The target is a bacterial gamma-glutamylcyclotransferase, with the sequence: MPTTTIFFYGLFMDQALLTGKGFSPEYVGPAVLPDYHIHIGNRATLVRSPSSKTYGIAMRLRDEEALDLYAEPSVSDYAAEDVRIELLETGELVAAVCYNLPADGGLEGTNPVYAMRLAELVTALGFEASYAREIAAFGGAIGPRT

The starting design is a minibinder of 87 residues, with the sequence: SEALEELREAAERMGFDEFMRYVLEVRDKYGLSDEEIYELLKEVAETSGIMEPFDVNMFKSAEAAVEFLRAYKAGDYERALRIYRGE

This is the structural model for those sequences.
């Protein structure tokens, strides 16, 4: 069956969420996408940003599974974008797909609980602490932090 | 119900932050119990992605869901997340 390598950068990096939805992802590994910056408004997306990087988890899904996953209401307006990622465990450059919001509306709002939950996930996955802090900053309370 | 339709319309117009602050206002407007507002929130989550990938069914009780919403409205996001995790 045809498969797609997907670079997950949001809460779907937690493979248990995908298996809980009935999907059978094949784990590929932790990866980095250069020149993209994560933004967390109402929902998470990537924005091209020179010299930035985004960490994620690469997984393989069957093409029909990827279609079903991104037919869900919370992510049905995400669009596939072809990218090249570096697998952190091997240094291998791999063609992958990530799903991003359209540029004109994808950056609005805030979701502090999502940002905090994602920061905890990236910490648990072993990504560097500075990345987790960058993510947590999107949940920036109006009052003092740190 | 009128409360459900109000929440659904809000979920389509508002972002996550604004919607989560609004839920308890609807509860109070219609005089709903914790159980009633939690059931409505679950119905909205079924037809809107506003809380995905949060699983609204992870709350241990309707009281926990309401305490999450109260913490969120107060800006206490660490407490809100602890409640979601059942801590």
């Amino acid at each position: 069956m045809p498969t797609t390598t997907i670079f997950f950068y949001g809460l779907f990096m937690d493979q248990a969420l995908l298996t809980g939805k009935g999907f059978s992802p094949e784990y590929v590994g932790p990866a980095v996408l250069p020149d993209y910056h994560i933004h967390i408004g109402n929902r998470a997306t990537l924005v091209r940003s020179p010299s930035s990087k985004t960490y994620g988890i690469a997984m393989r899904l069957r093409d029909e599974e990827a279609l079903d996953l991104y037919a869900e209401p919370s992510v049905s307006d995400y669009a596939a974008e072809d990218v090249r990622i570096e697998l952190l465990e091997t240094g291998e450059l791999v063609a992958a797909v990530c799903y991003n919001l359209p540029a004109d509306g994808g950056l609005e709002g805030t979701n502090p609980v999502y940002a905090m939950r994602l920061a905890e996930l990236v910490t648990a996955l072993g990504f560097e602490a500075s990345y987790a802090r960058e993510i947590a900053a999107f949940g920036g309370a109006i009052g003092p932090r740190t | 119900s009128e409360a459900l339709e109000e929440l659904r319309e809000a979920a389509e117009r508002m972002g996550f932050d604004e919607f989560m602050r609004y839920v308890l206002e609807v509860r109070d407007k219609y005089g709903l119990s914790d159980e009633e507002i939690y059931e409505l929130l679950k119905e909205v989550a079924e037809t809107s992605g506003i809380m995905e990938p949060f699983d609204v069914n992870m709350f241990k009780s309707a009281e926990a869901a309401v305490e999450f919403l109260r913490a969120y409205k107060a800006g206490d996001y660490e407490r809100a997340l602890r409640i979601y995790r059942g801590e």

The site centres on a helical stretch of the target that presents P112, V113, Y114, M116, R117 and E120, together with L11 from another helix. Target loops contribute N42, R43, P73, S74, T110, N111, A141 and P144, so the surface mixes nonpolar patches with amides and charged groups. All structures and effects on binding described here are a prediction model's estimates, and none has been measured. Each step modifies the template, meaning the best design up to that point.

Step 1 makes the substitution R85H in binder helix 5, and the variant's affinity is estimated to be lower than that of the template. Histidine is shorter than arginine and mostly uncharged. However, neither the starting design nor the variant can be placed reliably on the target, so no contact accounts for the difference. R85 is retained.

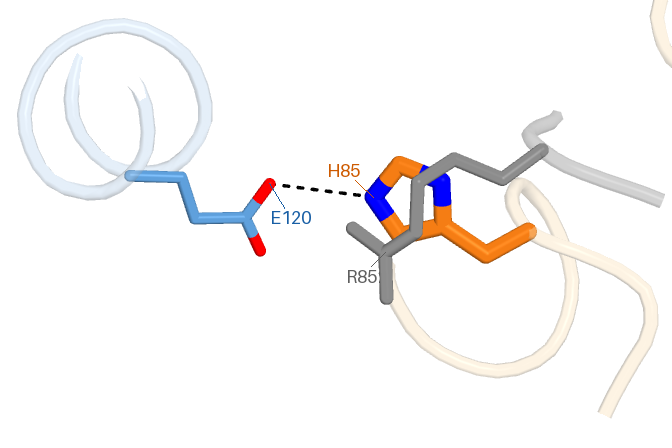
R85H is shown with target E120, with the old side chain in gray, the new one in orange and the target in blue. Here and below, any dashes link polar atoms that lie close in one sampled model; the text goes by what most predictions agree on, which may be fewer bonds.

Step 2 concerns P53G, in the binder loop after helix 3, which is predicted to help binding greatly. With proline the binder has no dependable placement, whereas with glycine it settles onto the site and the backbone of G53 forms a hydrogen bond with target R117. Proline restricts the backbone, while glycine allows unusual angles and takes up very little room, which may let the loop approach the arginine. P53G is carried forward in the new template.

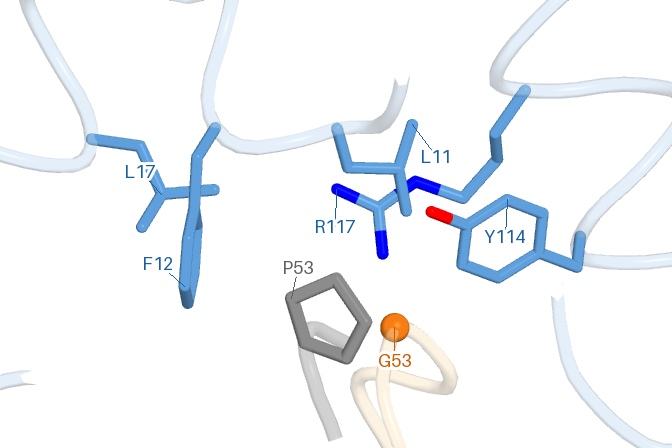
P53G is shown with target L11, F12, L17, Y114 and R117.

In step 3, with I50L in the same loop, predicted affinity falls relative to the template. Binder I50 makes a backbone hydrogen bond to target N111, whereas L50 rests against target N42 instead. Binder D17 gains a hydrogen bond to target T110, apparently without making up the loss. The two side chains are isomers, so shape is a likelier cause than hydrophobicity: branching next to the backbone may help isoleucine hold the loop toward N111. The template keeps I50.

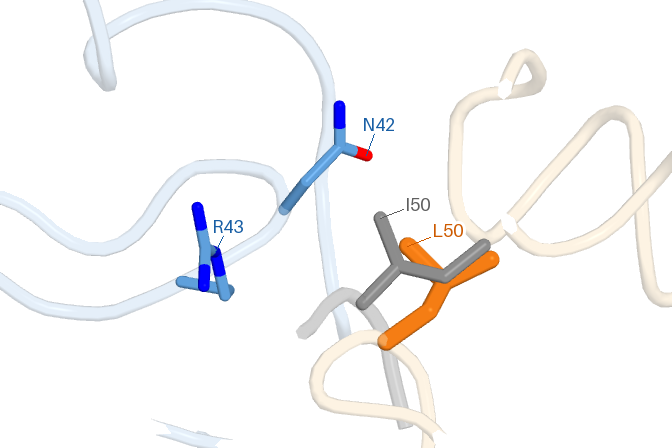
I50L is shown with target N42 and R43.

Step 4 introduces E46L in binder helix 3, and modelled binding shows no clear movement in either direction. Neither glutamate nor leucine keeps a persistent contact with the target here, which probably explains why exchanging a charge for a nonpolar group matters so little. The substitution is not adopted.

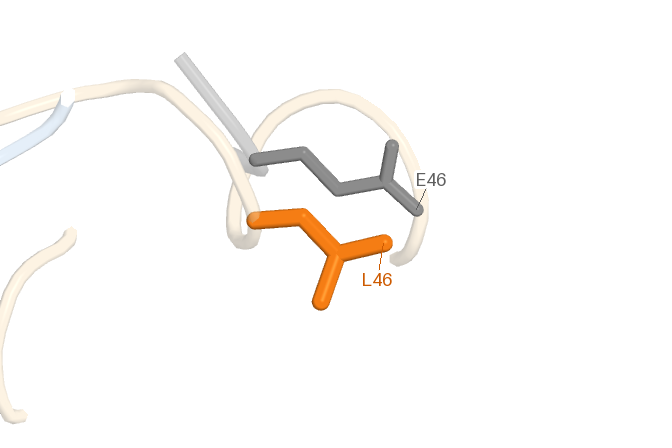
E46L is shown, with no target residue near enough to be drawn.

Under the loop substitution F54Y, in step 5, the interface is expected to become much weaker. Binder F54 lies against target V113, and tyrosine preserves that contact while adding a hydrogen bond to target N111. Elsewhere, binder I50 loses its backbone bond to N111, and binder R85 comes away from target M116. Accommodating the hydroxyl may disturb the loop, so that a new hydrogen bond costs more than it returns. The template is unchanged.

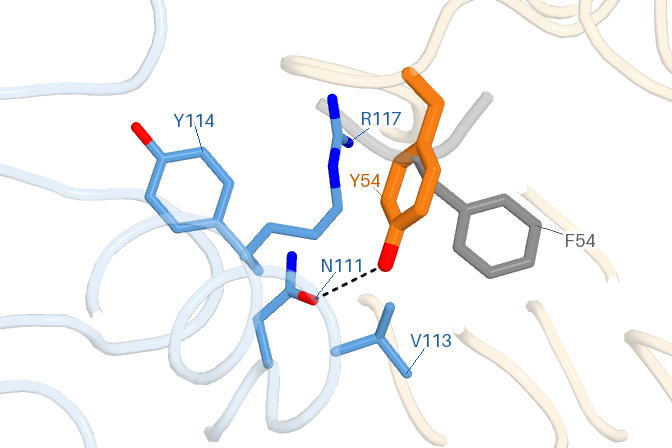
F54Y is shown with target N111, V113, Y114 and R117.

Step 6 tests G53E, and the computed verdict is strongly detrimental. In the template this position bonds to target R117 through its backbone, but the variant has no reliable binding arrangement. Glutamate might seem a natural partner for a nearby arginine, yet both it and proline do far worse than glycine. This suggests that the loop needs glycine's small size or conformational freedom. G53 stays.

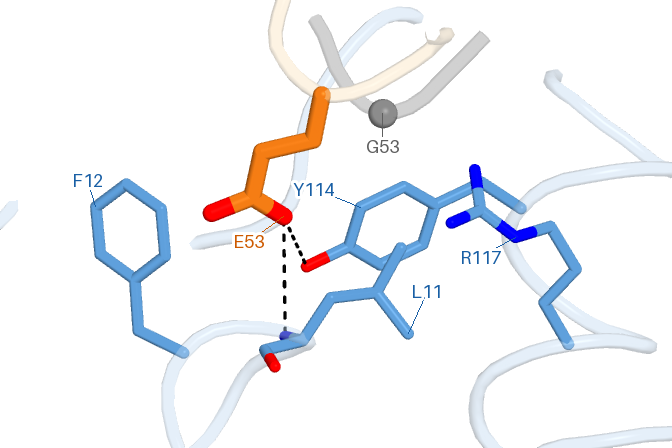
G53E is shown with target L11, F12, Y114 and R117.

Step 7 combines F16G in binder helix 2 with T47S in helix 3, and affinity is estimated to be far below that of the template. Binder F16 ordinarily covers target N111, P112 and V113 and makes a backbone hydrogen bond to target N42, while binder T47 sits against target P73. The variant cannot be positioned with confidence. Removing a broad aromatic surface seems more damaging than removing a methyl group, but the two effects are not separated. Neither substitution is kept.

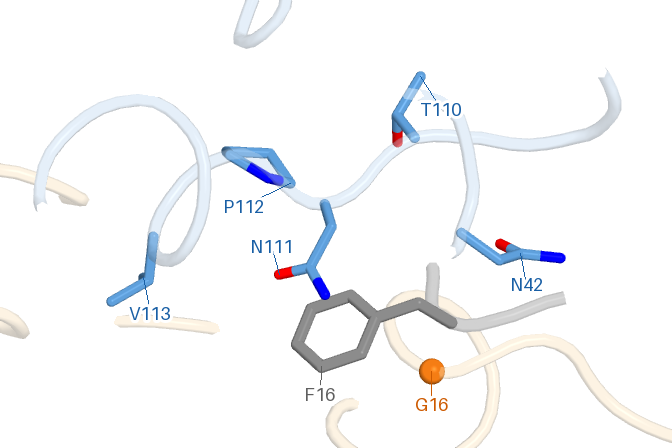
F16G is shown with target N42, T110, N111, P112 and V113.

Step 8 turns to two loop substitutions, G15Y and S48T, which together are predicted to hurt binding severely. In the template, binder G15 only grazes target N42, and binder S48 only grazes target S74. With both enlarged, the binder's position becomes uncertain. A light contact need not mean that there is room to fill, and glycine may be needed for the turn into helix 2, although either substitution could be responsible. The template stands.

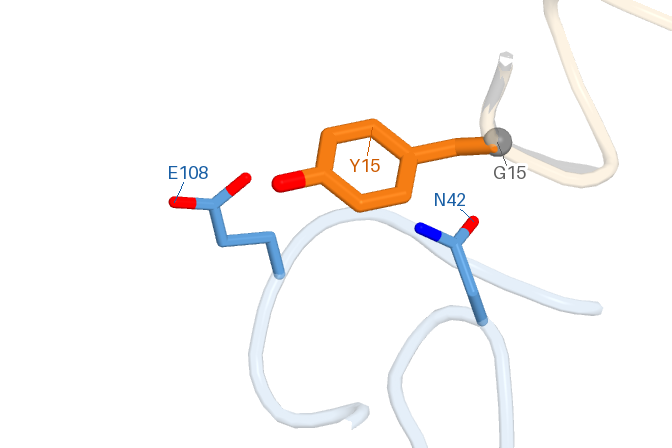
G15Y is shown with target N42 and E108, with the variant superimposed on the earlier design's pose.

For M58Q, in step 9, computed affinity falls relative to the template. Neither residue at this binder loop position contacts the target consistently, yet the interface changes. Binder F16 loses its contact with target P112, and binder I50 exchanges its backbone bond to target N111 for packing against target N42. Methionine may support the binding loop from within the binder in a way that polar glutamine cannot. M58 is retained.

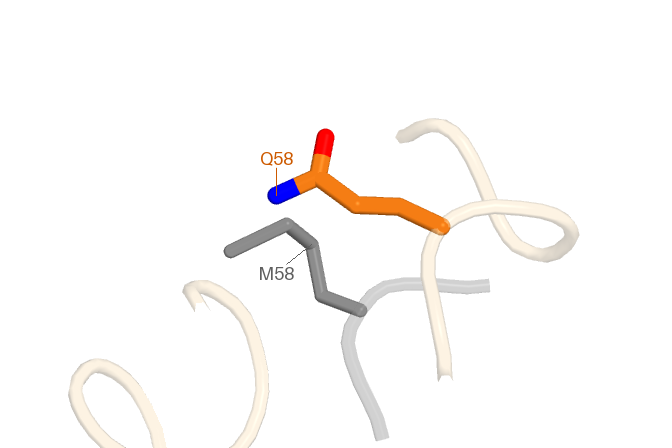
M58Q is shown, with no target residue within drawing distance.

Step 10 makes T47I in helix 3, and the predicted effect on binding is essentially nil. Threonine and isoleucine both lean on target P73. Both branch next to the backbone and can offer a nonpolar surface to the proline ring, so the threonine hydroxyl appears dispensable. With no clear gain, the template keeps T47.

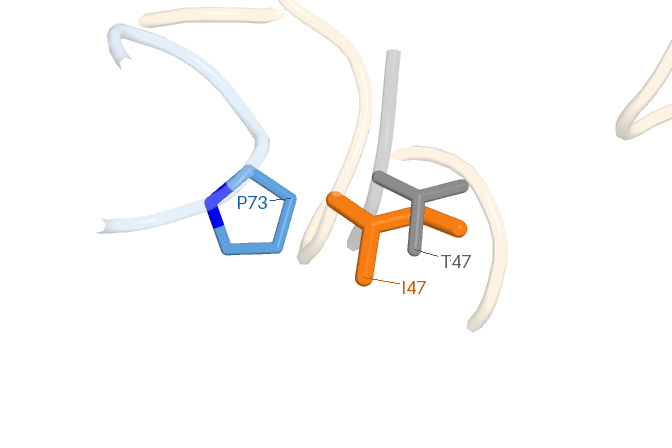
T47I is shown with target P73.

Under G15E and F16E, in step 11, the modelled interface becomes much weaker. The template's light contact from binder G15 to target N42 and its packing of binder F16 across target N111, P112 and V113 give way to an unresolved arrangement. A carboxylate is probably a poor replacement for a ring against proline and valine, where it would shed water without finding a charged partner. Loss of the glycine may also contribute. Both substitutions are discarded.

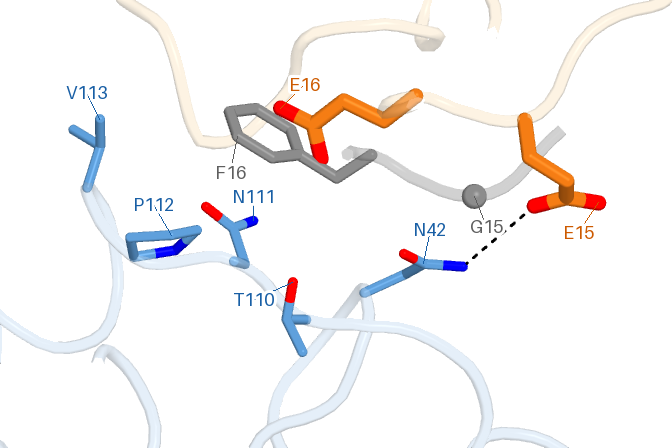
F16E and G15E are shown with target N42, T110, N111, P112 and V113.

Step 12 pairs F16Y with I50E, and the prediction judges the pair strongly detrimental. Binder Y16 keeps the backbone bond to target N42 and the contact with N111, but no longer covers P112 or V113. Binder E50 lacks the backbone bond to target N111 and finds no lasting replacement.

The binder also shifts on the site. Its E52 now lies along target R43 and hydrogen bonds to target Y78, and its Y72 reaches target V113. Meanwhile, binder F54 leaves V113, and binder Y84 leaves both V113 and target M116. Added polarity at two nonpolar positions plausibly drives the loss, though the share of each is unknown. The template is unchanged.

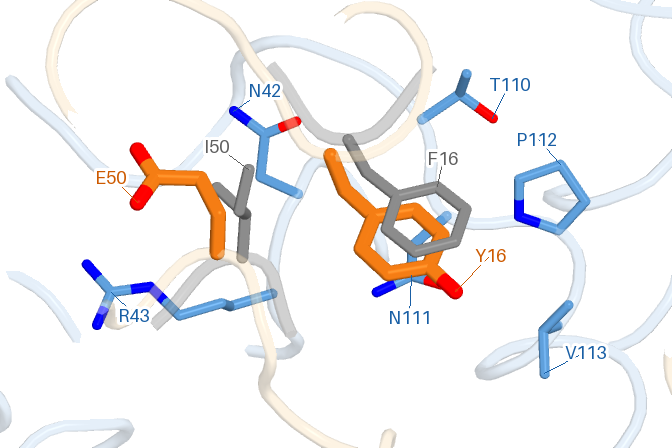
F16Y and I50E are shown with target N42, R43, T110, N111, P112 and V113.

Step 13 introduces G15S and G49P, and estimated affinity is much lower than the template's. Before substitution, binder G15 brushes target N42 and the backbone of binder G49 hydrogen bonds to target R43. Afterward, no trustworthy placement emerges. Both substitutions remove a loop glycine, and proline in particular may forbid the shape that presents the backbone to R43. Neither is tested alone, and neither is carried forward.

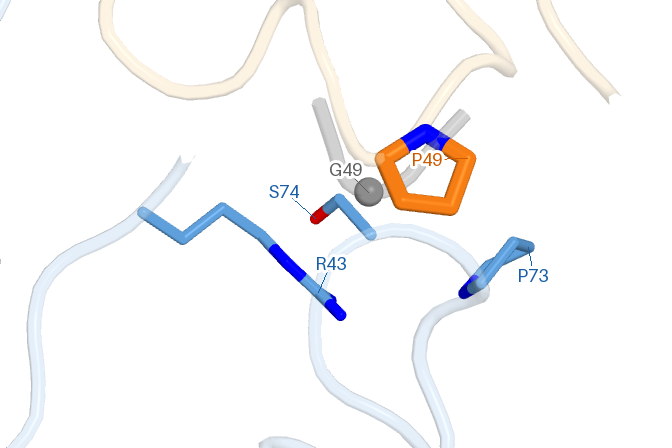
G49P is shown with target R43, P73 and S74.

Step 14 considers I50W with D55Y, a pair of loop substitutions expected to hurt binding. Binder W50 spreads over target N42 and R43 in place of the backbone bond to target N111. Binder Y55 packs against target R117, which D55 scarcely reaches. In addition, binder E52 comes close to the similarly charged target E72. The lost bond and this repulsion may outweigh the added aromatic packing, and the template stays as it is.

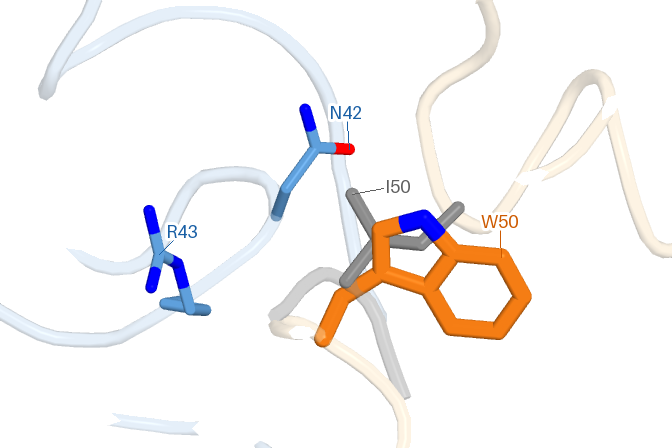
I50W is shown with target N42 and R43.

With T47M and I50S, in step 15, predicted affinity drops below that of the template. Binder M47 does not maintain the contact with target P73 that threonine and isoleucine both make, perhaps because it is longer and more flexible. Binder S50 only skims target N42 and N111, without the backbone bond, and binder Y84 and R85 both lose contact with target M116. The interface thus thins in several places, which cannot be assigned to either substitution alone. Both are dropped.

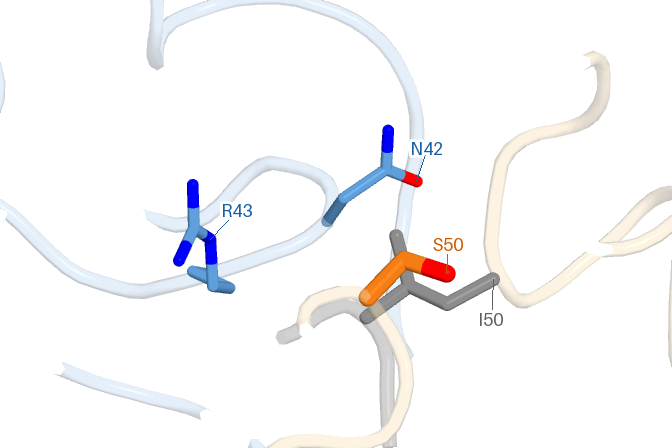
I50S is shown with target N42 and R43.

Step 16 combines E12R in binder helix 1 with F54L in the loop, and modelled binding moves sharply upward. Binder position 12 has no sustained target contact before or after, and L54 rests on target V113 as F54 does. The binder as a whole shifts, however. Its E52 packs along target R43 and takes over the backbone bond to target N111 from binder I50. Binder Y72 gains contact with V113, while binder Y84 leaves V113 and target M116.

The smaller leucine may allow a closer fit, consistent with the poor result for the larger tyrosine. An indirect effect of the charge reversal at position 12 is also possible, so the gain belongs to the pair. A similar shift occurs in step 12, but there the backbone bond to N111 is not replaced and binder positions 16 and 54 lose V113. Both substitutions enter the template.

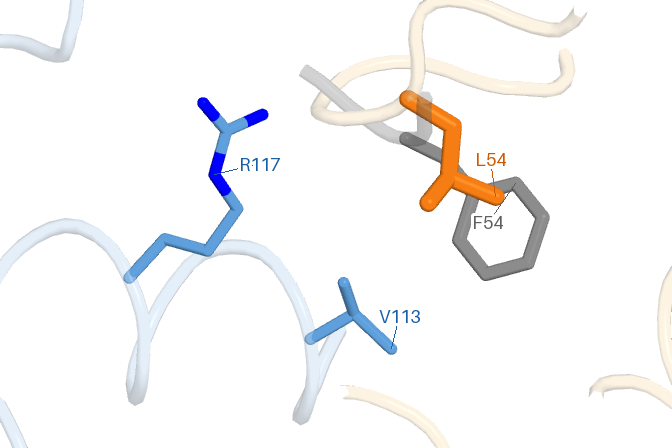
F54L is shown with target V113 and R117.

Under Y77P in binder helix 5, in step 17, the interface is predicted to weaken. Binder Y77 spans target P112, M116 and A141, whereas proline makes no stable contact and may distort the helix. The binder shifts again: its E52 loses target R43 and N111, its I50 recovers the backbone bond to N111, and its T47 meets target P73. Binder D17 trades packing for a hydrogen bond with target T110. These contacts apparently do not compensate for the missing ring, and Y77 is retained.

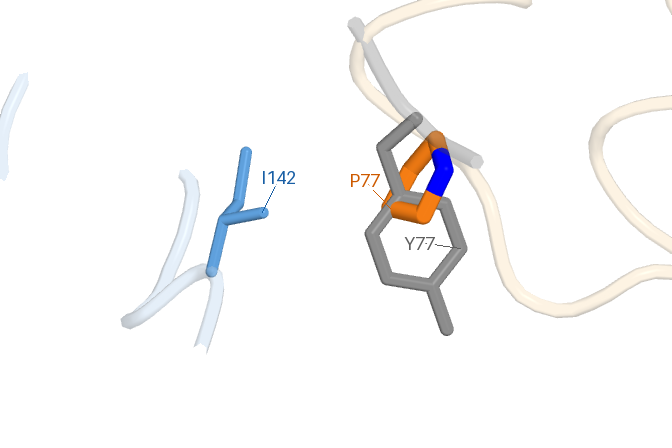
Y77P is shown with target I142, with the old binder superimposed on the new pose.

The best design overall comes from step 16. It carries E12R, P53G and F54L, is predicted to bind far better than the starting design, and has a confidently modelled interface. Its sequence is: SEALEELREAARRMGFDEFMRYVLEVRDKYGLSDEEIYELLKEVAETSGIMEGLDVNMFKSAEAAVEFLRAYKAGDYERALRIYRGE

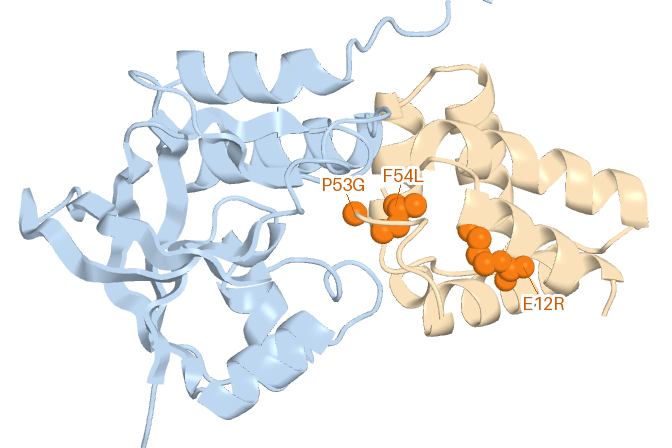
The whole final complex is shown with the target in pale blue, the binder in pale orange and the side chains that differ from the start as orange spheres.

For this target, the predictions favor a binder that surrounds the nonpolar patch of target P112, V113 and M116 with aromatic and aliphatic side chains. Binder F16, L54 and Y72 converge on V113, Y72 and Y77 cover P112, and Y77, E78 and L81 meet M116. Polar contacts surround this core. The backbones of binder F16, E52 and G53 bond to target N42, N111 and R117, respectively, while binder E52 also bonds to target S74 and binder R85 forms a salt bridge with target E120. Binder D17 packs against target T110, and binder L81 and Y84 against target R117. The roles of binder positions 17, 52, 72, 78, 81 and 84 rest on modelled contacts alone, since none is substituted.

On the binder, the predictions most clearly favor glycine at 53, along with phenylalanine at 16, isoleucine at 50, methionine at 58, tyrosine at 77, arginine at 85, and leucine at 54 in combination with arginine at 12. Position 46 tolerates leucine and position 47 isoleucine, without evident benefit. The predictions argue against tyrosine at 54 and proline at 53 or 77. On the weaker evidence of paired substitutions, they also argue against replacing the glycines at 15 and 49, making 16 or 50 more polar, and adding bulky aromatics to the loop at the expense of its backbone hydrogen bonds.